# Side-chain swaps in an antibody Fv against a DNA methyltransferase

The target is the 6-O-methylguanine DNA methyltransferase, DNA binding domain protein, from the Terrabacteria group.

Target sequence: MDALMTFDESVYAAVRLIPRGRVATYGQIALLCGNPRASRAVGWALRRNPSPGAEIPCHRVVNREGRLAPAFAFGGPGAQRDLLEAEGVPFFADGRVDLKRCAWYGPKEGGSV

Starting Fv, numbered sequentially along each chain: VH: EVQLVESGGGLVQPGGSLRLSCAASGFTSDRDDTHWVRQAPGKGLEWVASIFEGGLFISYADSVKGRFTISADTSKNTAYLQMNSLRAEDTAVYYCARETVSLRTYWGQGTLVTVSS VL: DIQMTQSPSSLSASVGDRVTITCRASQSIYSHLAWYQQKPGKAPKLLIYSADSLQSGVPSRFSGSRSGTDFTLTISSLQPEDFATYYCQQSFSDWYTFGQGTKVEIK

Folding the sequences together gives this model.
């Protein structure tokens, strides 16, 4: 049986949903893809992104502490931070994203229907 | 030519500590993943801990969480496993393995840790 | 938690036989599966990565395949040097998991 969607494709679909000015953790993206313990695989999927300019906001994904990807991601030192600050994402002095203020947990709103 | 060499094993009493080292040579990337895998005498392989992408992710097996700490010093191309509160069931050959960004995995020859009173 | 159920736990075969070892993952791991060979007193040796990709220097009699969550290592014509224990290993989750191993003995 052929797979209909690769894990990487599901990651890209989920990451596209992160709003400007918000971030998601690798673990949150893994959870949205149905595999909550696959945070590293999300990181590898984002590195394999075949179209870096193709509307996948990979810069909006950070680790569970709010730490940014290594310096060579996104075109060099400080590039991810610059992109996030341009979107209004708040940072602590030590360079971590302030997740309390900008974490995104998925497209579903908790609801009483 | 790439090489991984583990060191730091030995005989230790229960409750004791050891620090294992995994010295890498011939690798050109600091974004490789490093894993510690152990094998008790006559038993299968058991994953212990991993440090991914220079520390972006760290994970531990439940059996060692809270007692073992994995770390890396990229300037020395060396990974470490600090093992505290050792128990008899931690007795094993400890291997380090390094997974490159090209998905190749290299293994050291292992270092024996014996926890016995 | 992803469990890898490997079978058989051991087998005996003659030189020249076709040997098949299977692993089943408890959930989808896509193609994030490796096969290792380990001989007594030696470190594991990678045979197959990404479910079906042959590692450099590994004889072509070894092959891997995937069907959903079922993975197979095949040795097309067993050789005397293939006496070893074989492990599957998933690398999809943050917690790596090995199968229990399959000991291959030559009759």
């Amino acid at each position: 049986m052929d797979a209909l969607m690769t894990f990487d494709e599901s990651v890209y679909a989920a990451v596209r949903l992160i709003p400007r000015g918000r971030v998601a953790t690798y673990g949150q993206i893994a959870l949205l893809c149905g595999n909550p313990r696959a945070s590293r695989a999300v990181g590898w999927a984002l590195r394999r992104n075949p179209s870096p300019g193709a509307e996948i906001p990979c810069h909006r994904v950070v680790n569970r502490e709010g730490r940014l990807a290594p310096a060579f991601a996104f075109g060099g030192p400080g590039a991810q931070r610059d992109l996030l600050e341009a979107e209004g994402v708040p940072f602590f002095a030590d360079g971590r994203v302030d997740l309390k203020r900008c974490a995104w947990y998925g497209p579903k709103e908790g609801g009483s229907v | 030519e790439v090489q991984l060499v583990e060191s730091g094993g030995g005989l230790v009493q229960p409750g004791g500590s050891l620090r294992l080292s995994c010295a890498a040579s011939g690798f050109t990337s600091d974004r490789d993943d490093t894993h510690w895998v152990r094998q008790a005498p006559g038993k299968g392989l058991e994953w212990v801990a991993s440090i991914f992408e220079g520390g972006l992710f760290i994970s531990y097996a439940d059996s060692v969480k809270g007692r073992f700490t994995i770390s890396a010093d990229t300037s020395k191309n060396t990974a470490y496993l600090q093992m505290n509160s050792l128990r008899a069931e931690d007795t094993a050959v400890y291997y380090c393995a390094r997974e490159t960004v090209s998905l190749r995995t290299y293994w050291g020859q292992g270092t024996l840790v014996t926890v016995s009173s | 938690d992803i469990q890898m159920t490997q079978s058989p736990s051991s087998l005996s075969a003659s030189v020249g036989d076709r040997v098949t070892i299977t692993c089943r993952a408890s959930q989808s791991i896509y193609s994030h599966l490796a096969w290792y060979q380990q001989k007594p007193g030696k470190a594991p040796k990678l045979l197959i990565y990404s479910a079906d990709s042959l590692q450099s220097g590994v004889p072509s009699r070894f092959s891997g395949s995937r069907s959903g969550t079922d993975f197979t290592l095949t040795i097309s014509s067993l050789q005397p040097e293939d006496f070893a224990t074989y492990y599957c290993q998933q690398s999809f989750s943050d917690w790596y998991t090995f199968g229990q191993g399959t000991k291959v003995e030559i009759k």

Every structure and outcome here is a computed prediction, and none has been measured.

## Step 1: VL D94T

Does D94T, in CDR-L3, make the antibody bind better?

Result: No, it is predicted to bind worse. VL Asp94 lies against target Arg37, Ala38 and Ser39 and hydrogen-bonds to the backbone of Ser39 and Arg40. With threonine, no reliable pose emerges, perhaps because those bonds need a carboxylate.

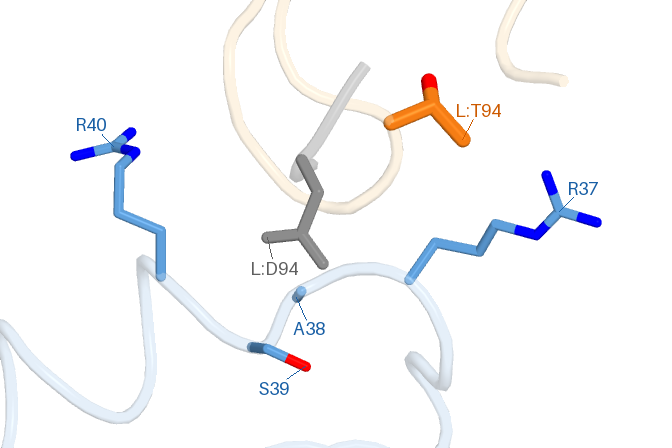
VL D94T overlaid on the earlier pose, with the old side chain gray, the new one orange and target Arg37 to Arg40 blue. These views use one predicted model apiece and draw its polar contacts as dashes; the description keeps to bonds found in a majority of the models.

## Step 2: VL D94L

Is D94L, at the same position, worth pursuing?

Result: No, modelled binding is weaker, and the placement is uncertain. Leucine is roughly aspartate's shape, but its side chain cannot accept hydrogen bonds from the target backbone, which suggests that shape alone is insufficient.

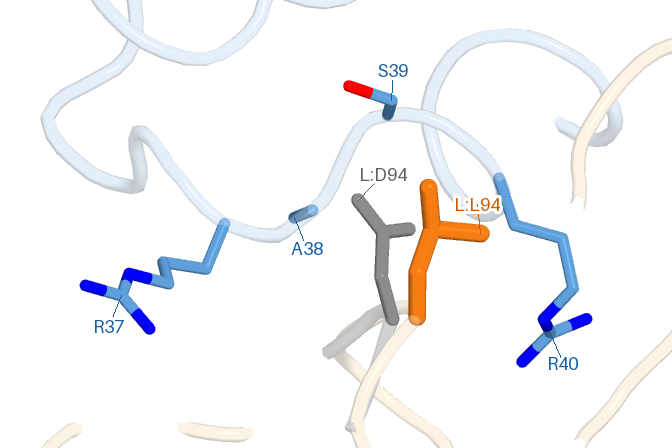
VL D94L overlaid on the earlier pose, beside target Arg37 to Arg40.

## Step 3: VL S93R

Does the neighbouring swap S93R tend to improve or spoil binding?

Result: It tends to spoil predicted binding. VL Ser93 only grazes target Arg37 and Ala38. The variant has no dependable pose, but a bulky positive side chain near Arg37 could cause crowding or repulsion.

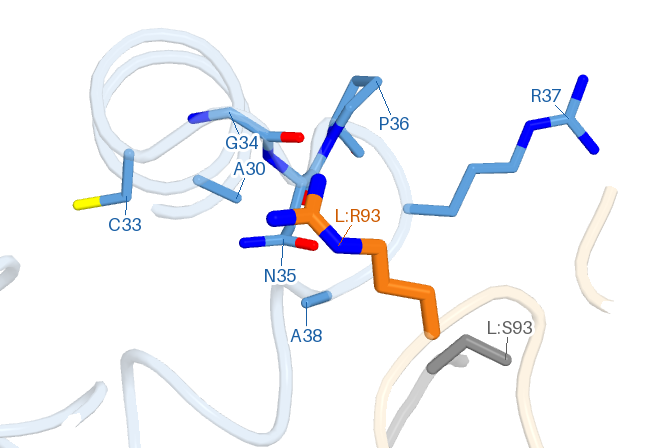
VL S93R overlaid on the earlier pose, near target Asn35, Pro36, Arg37 and Ala38.

## Step 4: VH V101R

What do you predict V101R, in CDR-H3, does to complex formation?

Result: Complex formation is predicted to be disfavoured. VH Val101 rests on target Trp44, whereas the arginine variant cannot be placed with confidence. A compact hydrophobic group may suit that ring better than a long, charged one.

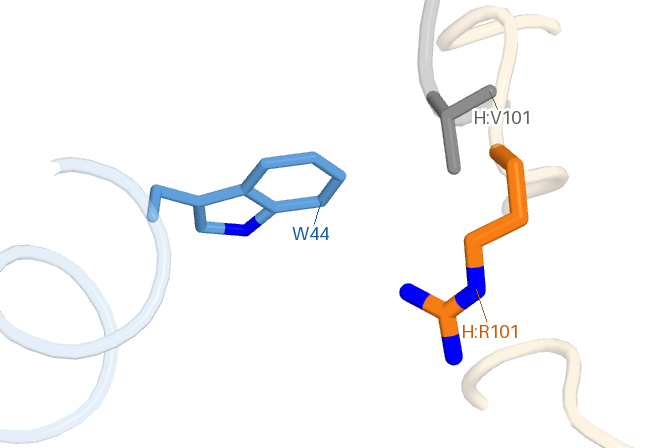
VH V101R beside target Trp44.

## Step 5: VL F92V

Does F92V, in CDR-L3, strengthen binding?

Result: No, computed binding drops, and the starting design remains the running best. VL Phe92 covers target Phe7, Asn35, Ala38 and Ala41. Valine yields no trustworthy pose and is probably too small to span this patch.

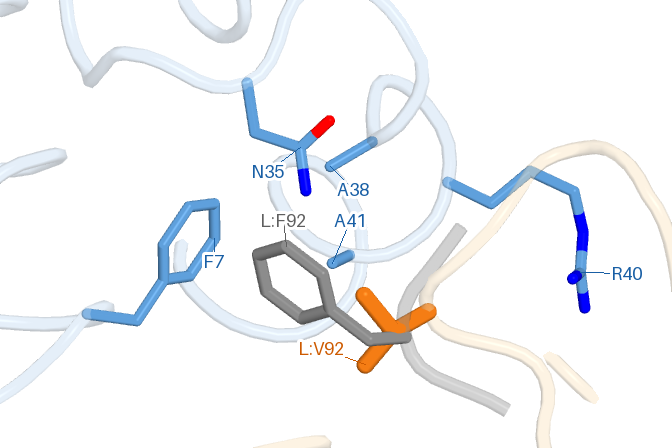
VL F92V among target Phe7, Asn35, Ala38 and Ala41.

## Step 6: VH L56I

Is L56I, in CDR-H2, worth pursuing?

Result: Yes, it is predicted to bind better and becomes the running best. VH Leu56 touches target Tyr26 and Asn63. Isoleucine keeps Tyr26, reaches Ala69 and Pro70, and makes a backbone hydrogen bond to Asn63, while VH Val101 gains target Arg47. The different branching may seat the loop more snugly.

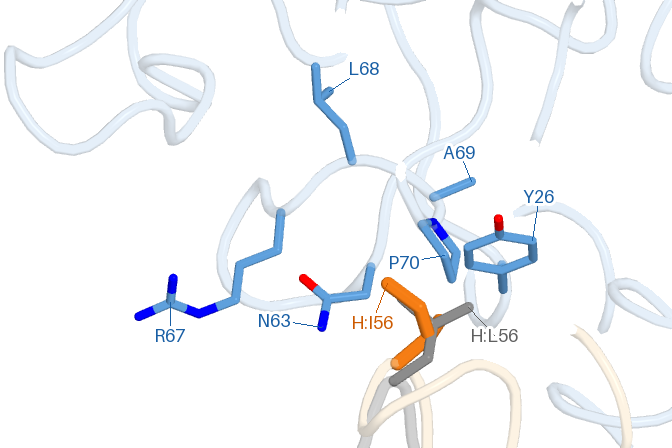
VH L56I with target Tyr26, Asn63, Ala69 and Pro70.

## Step 7: VH V101Y

Would you expect V101Y to improve or spoil binding?

Result: In the model it spoils it. VH Val101 now sits against target Trp44 and Arg47, and tyrosine leaves the complex without a convincing pose. Together with the arginine swap, this suggests that room is limited.

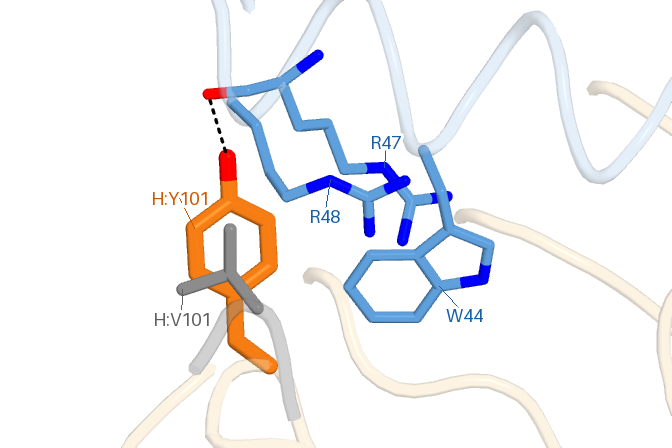
VH V101Y with target Trp44, Arg47 and Arg48.

## Step 8: VH H35D

How does H35D, in CDR-H1, affect complex formation?

Result: Complex formation is predicted to be favoured, and the swap is kept. VH His35 has no lasting target contact, whereas aspartate forms a salt bridge with target Arg40. VH Ser50 also gains a hydrogen bond to that arginine. Charge pairing plausibly outweighs VH Ile56 losing target Pro70.

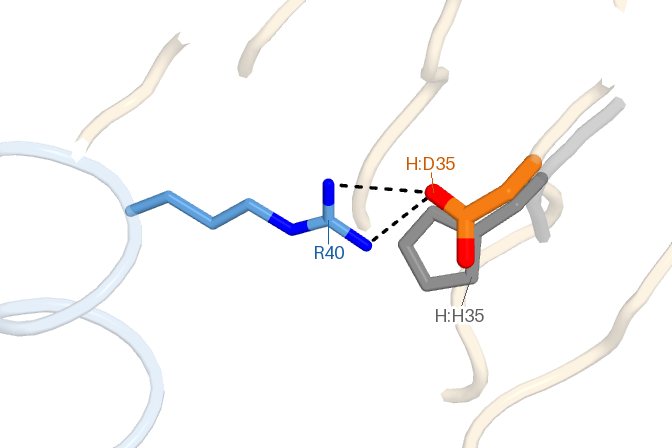
VH H35D beside target Arg40.

## Step 9: VL F92S

Does F92S make the antibody bind better?

Result: No, predicted binding is far worse, with no reliable pose. Small, polar serine presumably cannot replace the VL Phe92 ring over target Phe7, Asn35, Ala38 and Ala41. Like valine, it offers much less nonpolar surface.

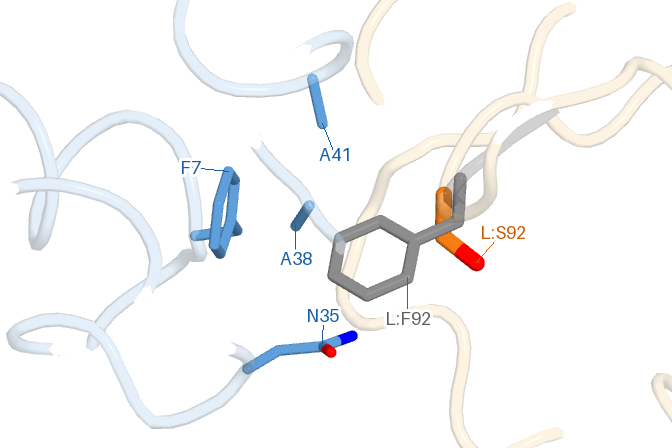
VL F92S among target Phe7, Asn35, Ala38 and Ala41.

## Step 10: VH F52L+F57K

Is the CDR-H2 pair F52L+F57K worth pursuing?

Result: No, it is expected to bind worse. VH Phe52 touches target Arg40, Gly43, Trp44 and Arg47, and leucine keeps only Arg40. VH Lys57 gives up phenylalanine's contacts with target Tyr26, Ser39 and Arg40 and lies near the similarly charged Arg64. Although CDR-H3 gains hydrogen bonds, VH Glu53 loses its salt bridge to target Arg47. Neither swap can be blamed alone.

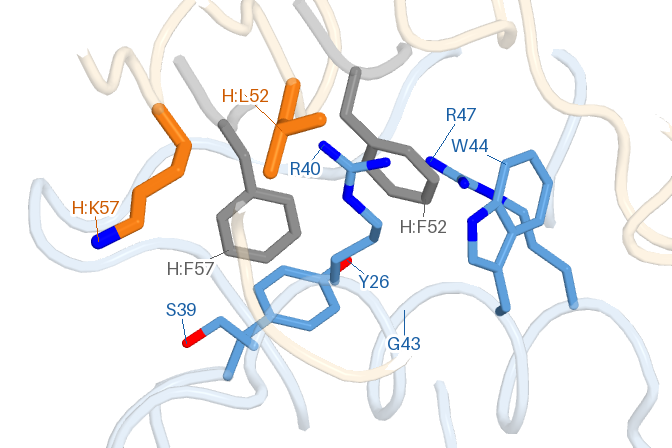
VH F52L+F57K with target Tyr26, Arg40, Trp44 and Arg47.

## Step 11: VL Y30H

Does Y30H, in CDR-L1, tend to improve or spoil binding?

Result: It spoils predicted binding badly. VL Tyr30 leans on target Thr6 and Phe7 and hydrogen-bonds to Asn35. The smaller histidine holds only Phe7, and other contacts fall away, including that of VL Asp94 with target Ala38.

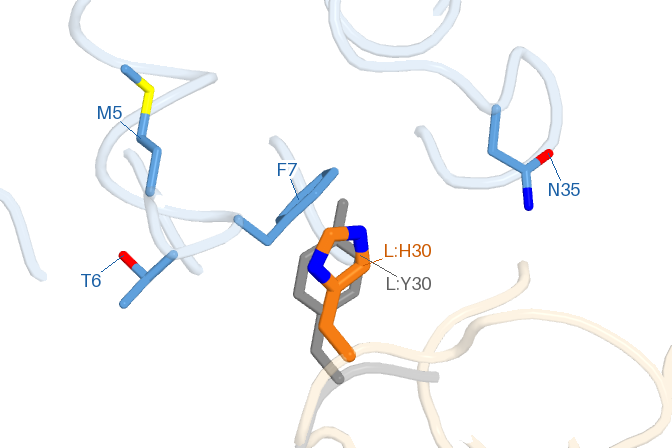
VL Y30H with target Met5, Thr6, Phe7 and Asn35.

## Step 12: VH I56Y

What is your prediction for complex formation with I56Y?

Result: It is computed to be disfavoured. VH Ile56 contacts target Tyr26 and Asn63, and tyrosine adds Arg67 through Pro70, with hydrogen bonds to the target backbone. However, VH Asp30, Phe52 and Phe57 lose target Phe72, Arg40 and Ser39, respectively. The larger ring may gain its contacts at its neighbours' expense.

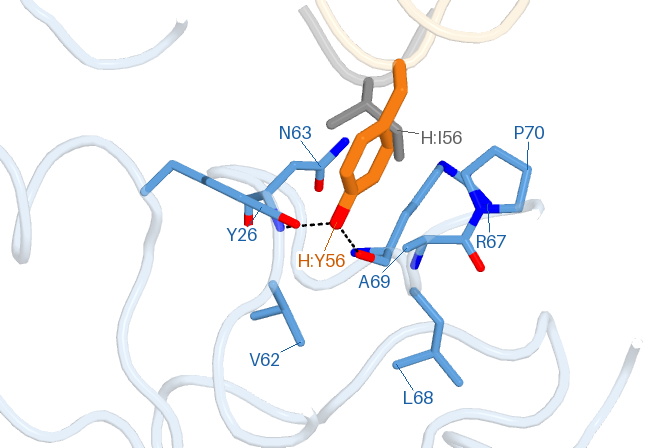
VH I56Y with target Tyr26, Asn63 and Arg67 to Pro70.

## Step 13: VH F57L

Does F57L strengthen binding?

Result: Yes, predicted binding goes up, and the swap joins the running best. Leucine touches target Tyr26, Ser39 and Arg40 just as phenylalanine does, so the ring seems dispensable. VH Ile56 gains target Arg67, but the contacts otherwise leave the improvement unexplained.

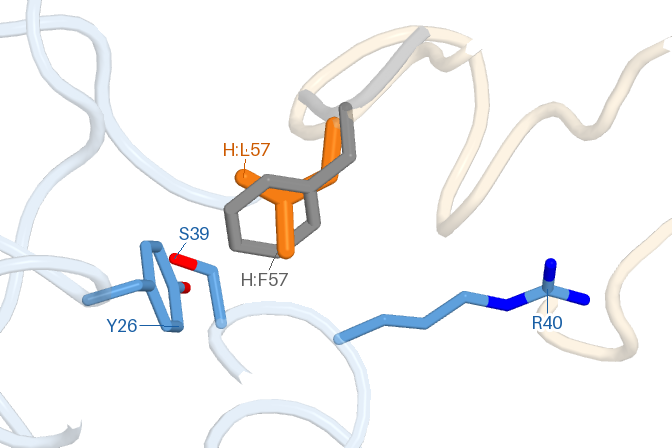
VH F57L with target Tyr26, Ser39 and Arg40.

## Step 14: VL Y30I

Is Y30I worth pursuing?

Result: No, modelled binding is much weaker. Like histidine, isoleucine keeps target Phe7 but loses Thr6, and VL Asp94 again parts from target Ala38. Tyrosine's reach seems to matter, since neither a smaller ring nor an aliphatic group replaces it.

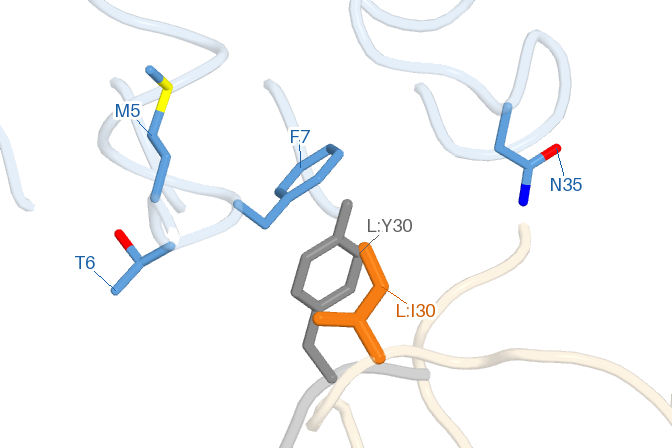
VL Y30I with target Met5, Thr6, Phe7 and Asn35.

## Step 15: VH D33P

Would D33P, in CDR-H1, improve or spoil binding?

Result: It is predicted to spoil it. VH Asp33 forms salt bridges with target Arg40 and Arg47 and a hydrogen bond with Trp44, while proline merely touches Arg40 and Trp44. VH Asp32 takes over the bridge to target Arg47, but VH Phe52 and Glu53 stop packing there. Proline's rigid backbone may distort the loop.

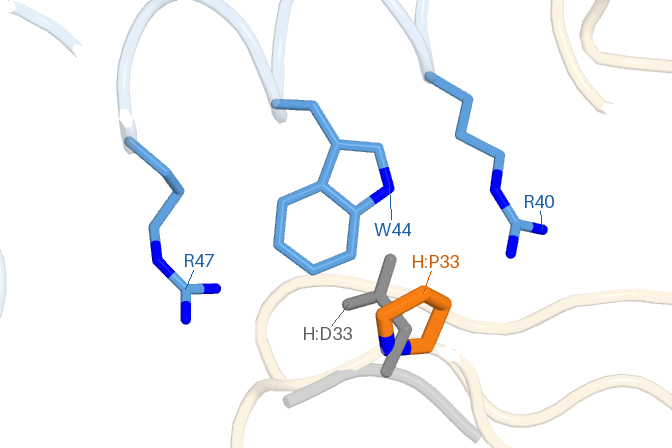
VH D33P with target Arg40, Trp44 and Arg47.

## Step 16: VH D33S+I56L

How does D33S+I56L affect complex formation?

Result: Complex formation is predicted to be favoured, and both swaps are kept. VH Ser33 loses aspartate's polar bonds yet stays against target Trp44, which VH Leu103 now also touches. The restored VH Leu56 keeps target Tyr26, Ala69 and the backbone bond to Asn63, trading Arg67 and Pro70 for packing against Asn63. Better packing around Trp44 may help, but neither swap can claim the gain alone.

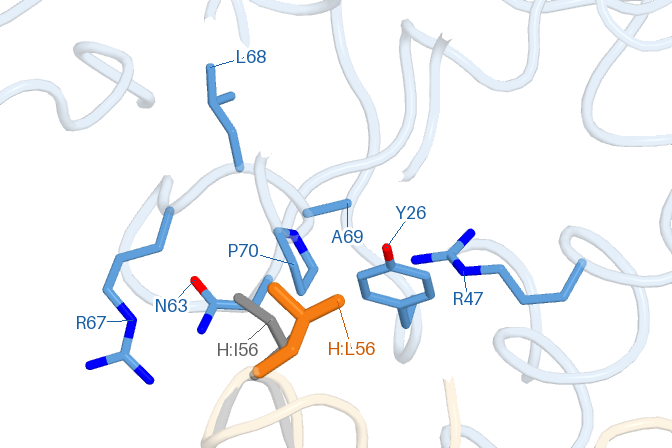
VH I56L with target Tyr26, Asn63 and Arg67 to Pro70.

## Step 17: VL Y96L

Does Y96L, in CDR-L3, make the antibody bind better?

Result: No, predicted binding stays about the same, so tyrosine remains. Leucine still touches target Arg40 but loses tyrosine's hydrogen bond to it. That arginine gains bonds with VH Ser33, Asp35 and Glu99 while losing VH Phe52, Leu57 and Ser59, changes that may cancel out.

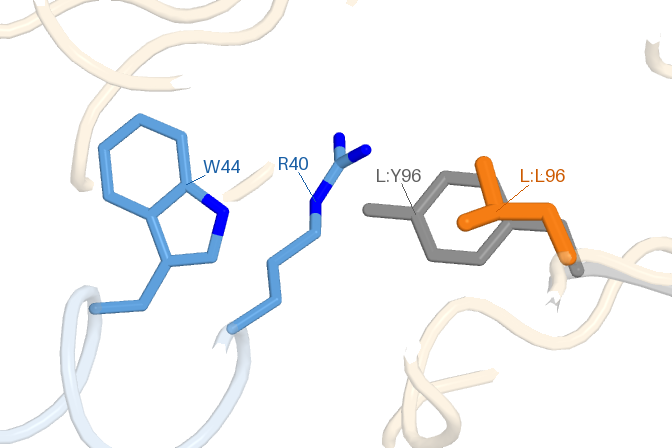
VL Y96L with target Arg40 and Trp44.

## The overall best: VH D33S+H35D+F57L

The design from step 16 is predicted to bind far better than the start, and its interface is modelled with confidence.

Final sequence: VH: EVQLVESGGGLVQPGGSLRLSCAASGFTSDRDSTDWVRQAPGKGLEWVASIFEGGLLISYADSVKGRFTISADTSKNTAYLQMNSLRAEDTAVYYCARETVSLRTYWGQGTLVTVSS VL: DIQMTQSPSSLSASVGDRVTITCRASQSIYSHLAWYQQKPGKAPKLLIYSADSLQSGVPSRFSGSRSGTDFTLTISSLQPEDFATYYCQQSFSDWYTFGQGTKVEIK

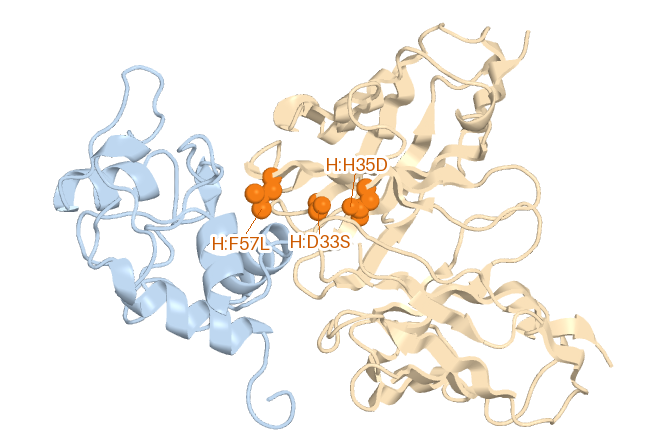
The whole final complex, with the target pale blue, the binder pale orange and the side chains that differ from the start as orange spheres.

## What does this target want from a binder?

In VL, the predictions favour large aromatics, Tyr30 and Phe92, around target Phe7, and the Asp94 carboxylate against the backbone of target Ser39 and Arg40. VL position 96 tolerates tyrosine or leucine.

In VH, they favour moderate hydrophobic side chains: leucine or isoleucine at 56 and leucine at 57 beside target Tyr26, and valine at 101 against target Trp44, which VH Ser33 and Phe52 also touch. Acidic groups can suit the target's arginines. VH Glu53 pairs with target Arg47, and aspartate outperforms histidine at VH 35, although its salt bridge is absent from the final model.

The predictions argue against shrinking VL Tyr30 or Phe92, replacing VL Asp94, or placing arginine at VL 93, proline at VH 33, tyrosine at VH 56 or bulky residues at VH 101.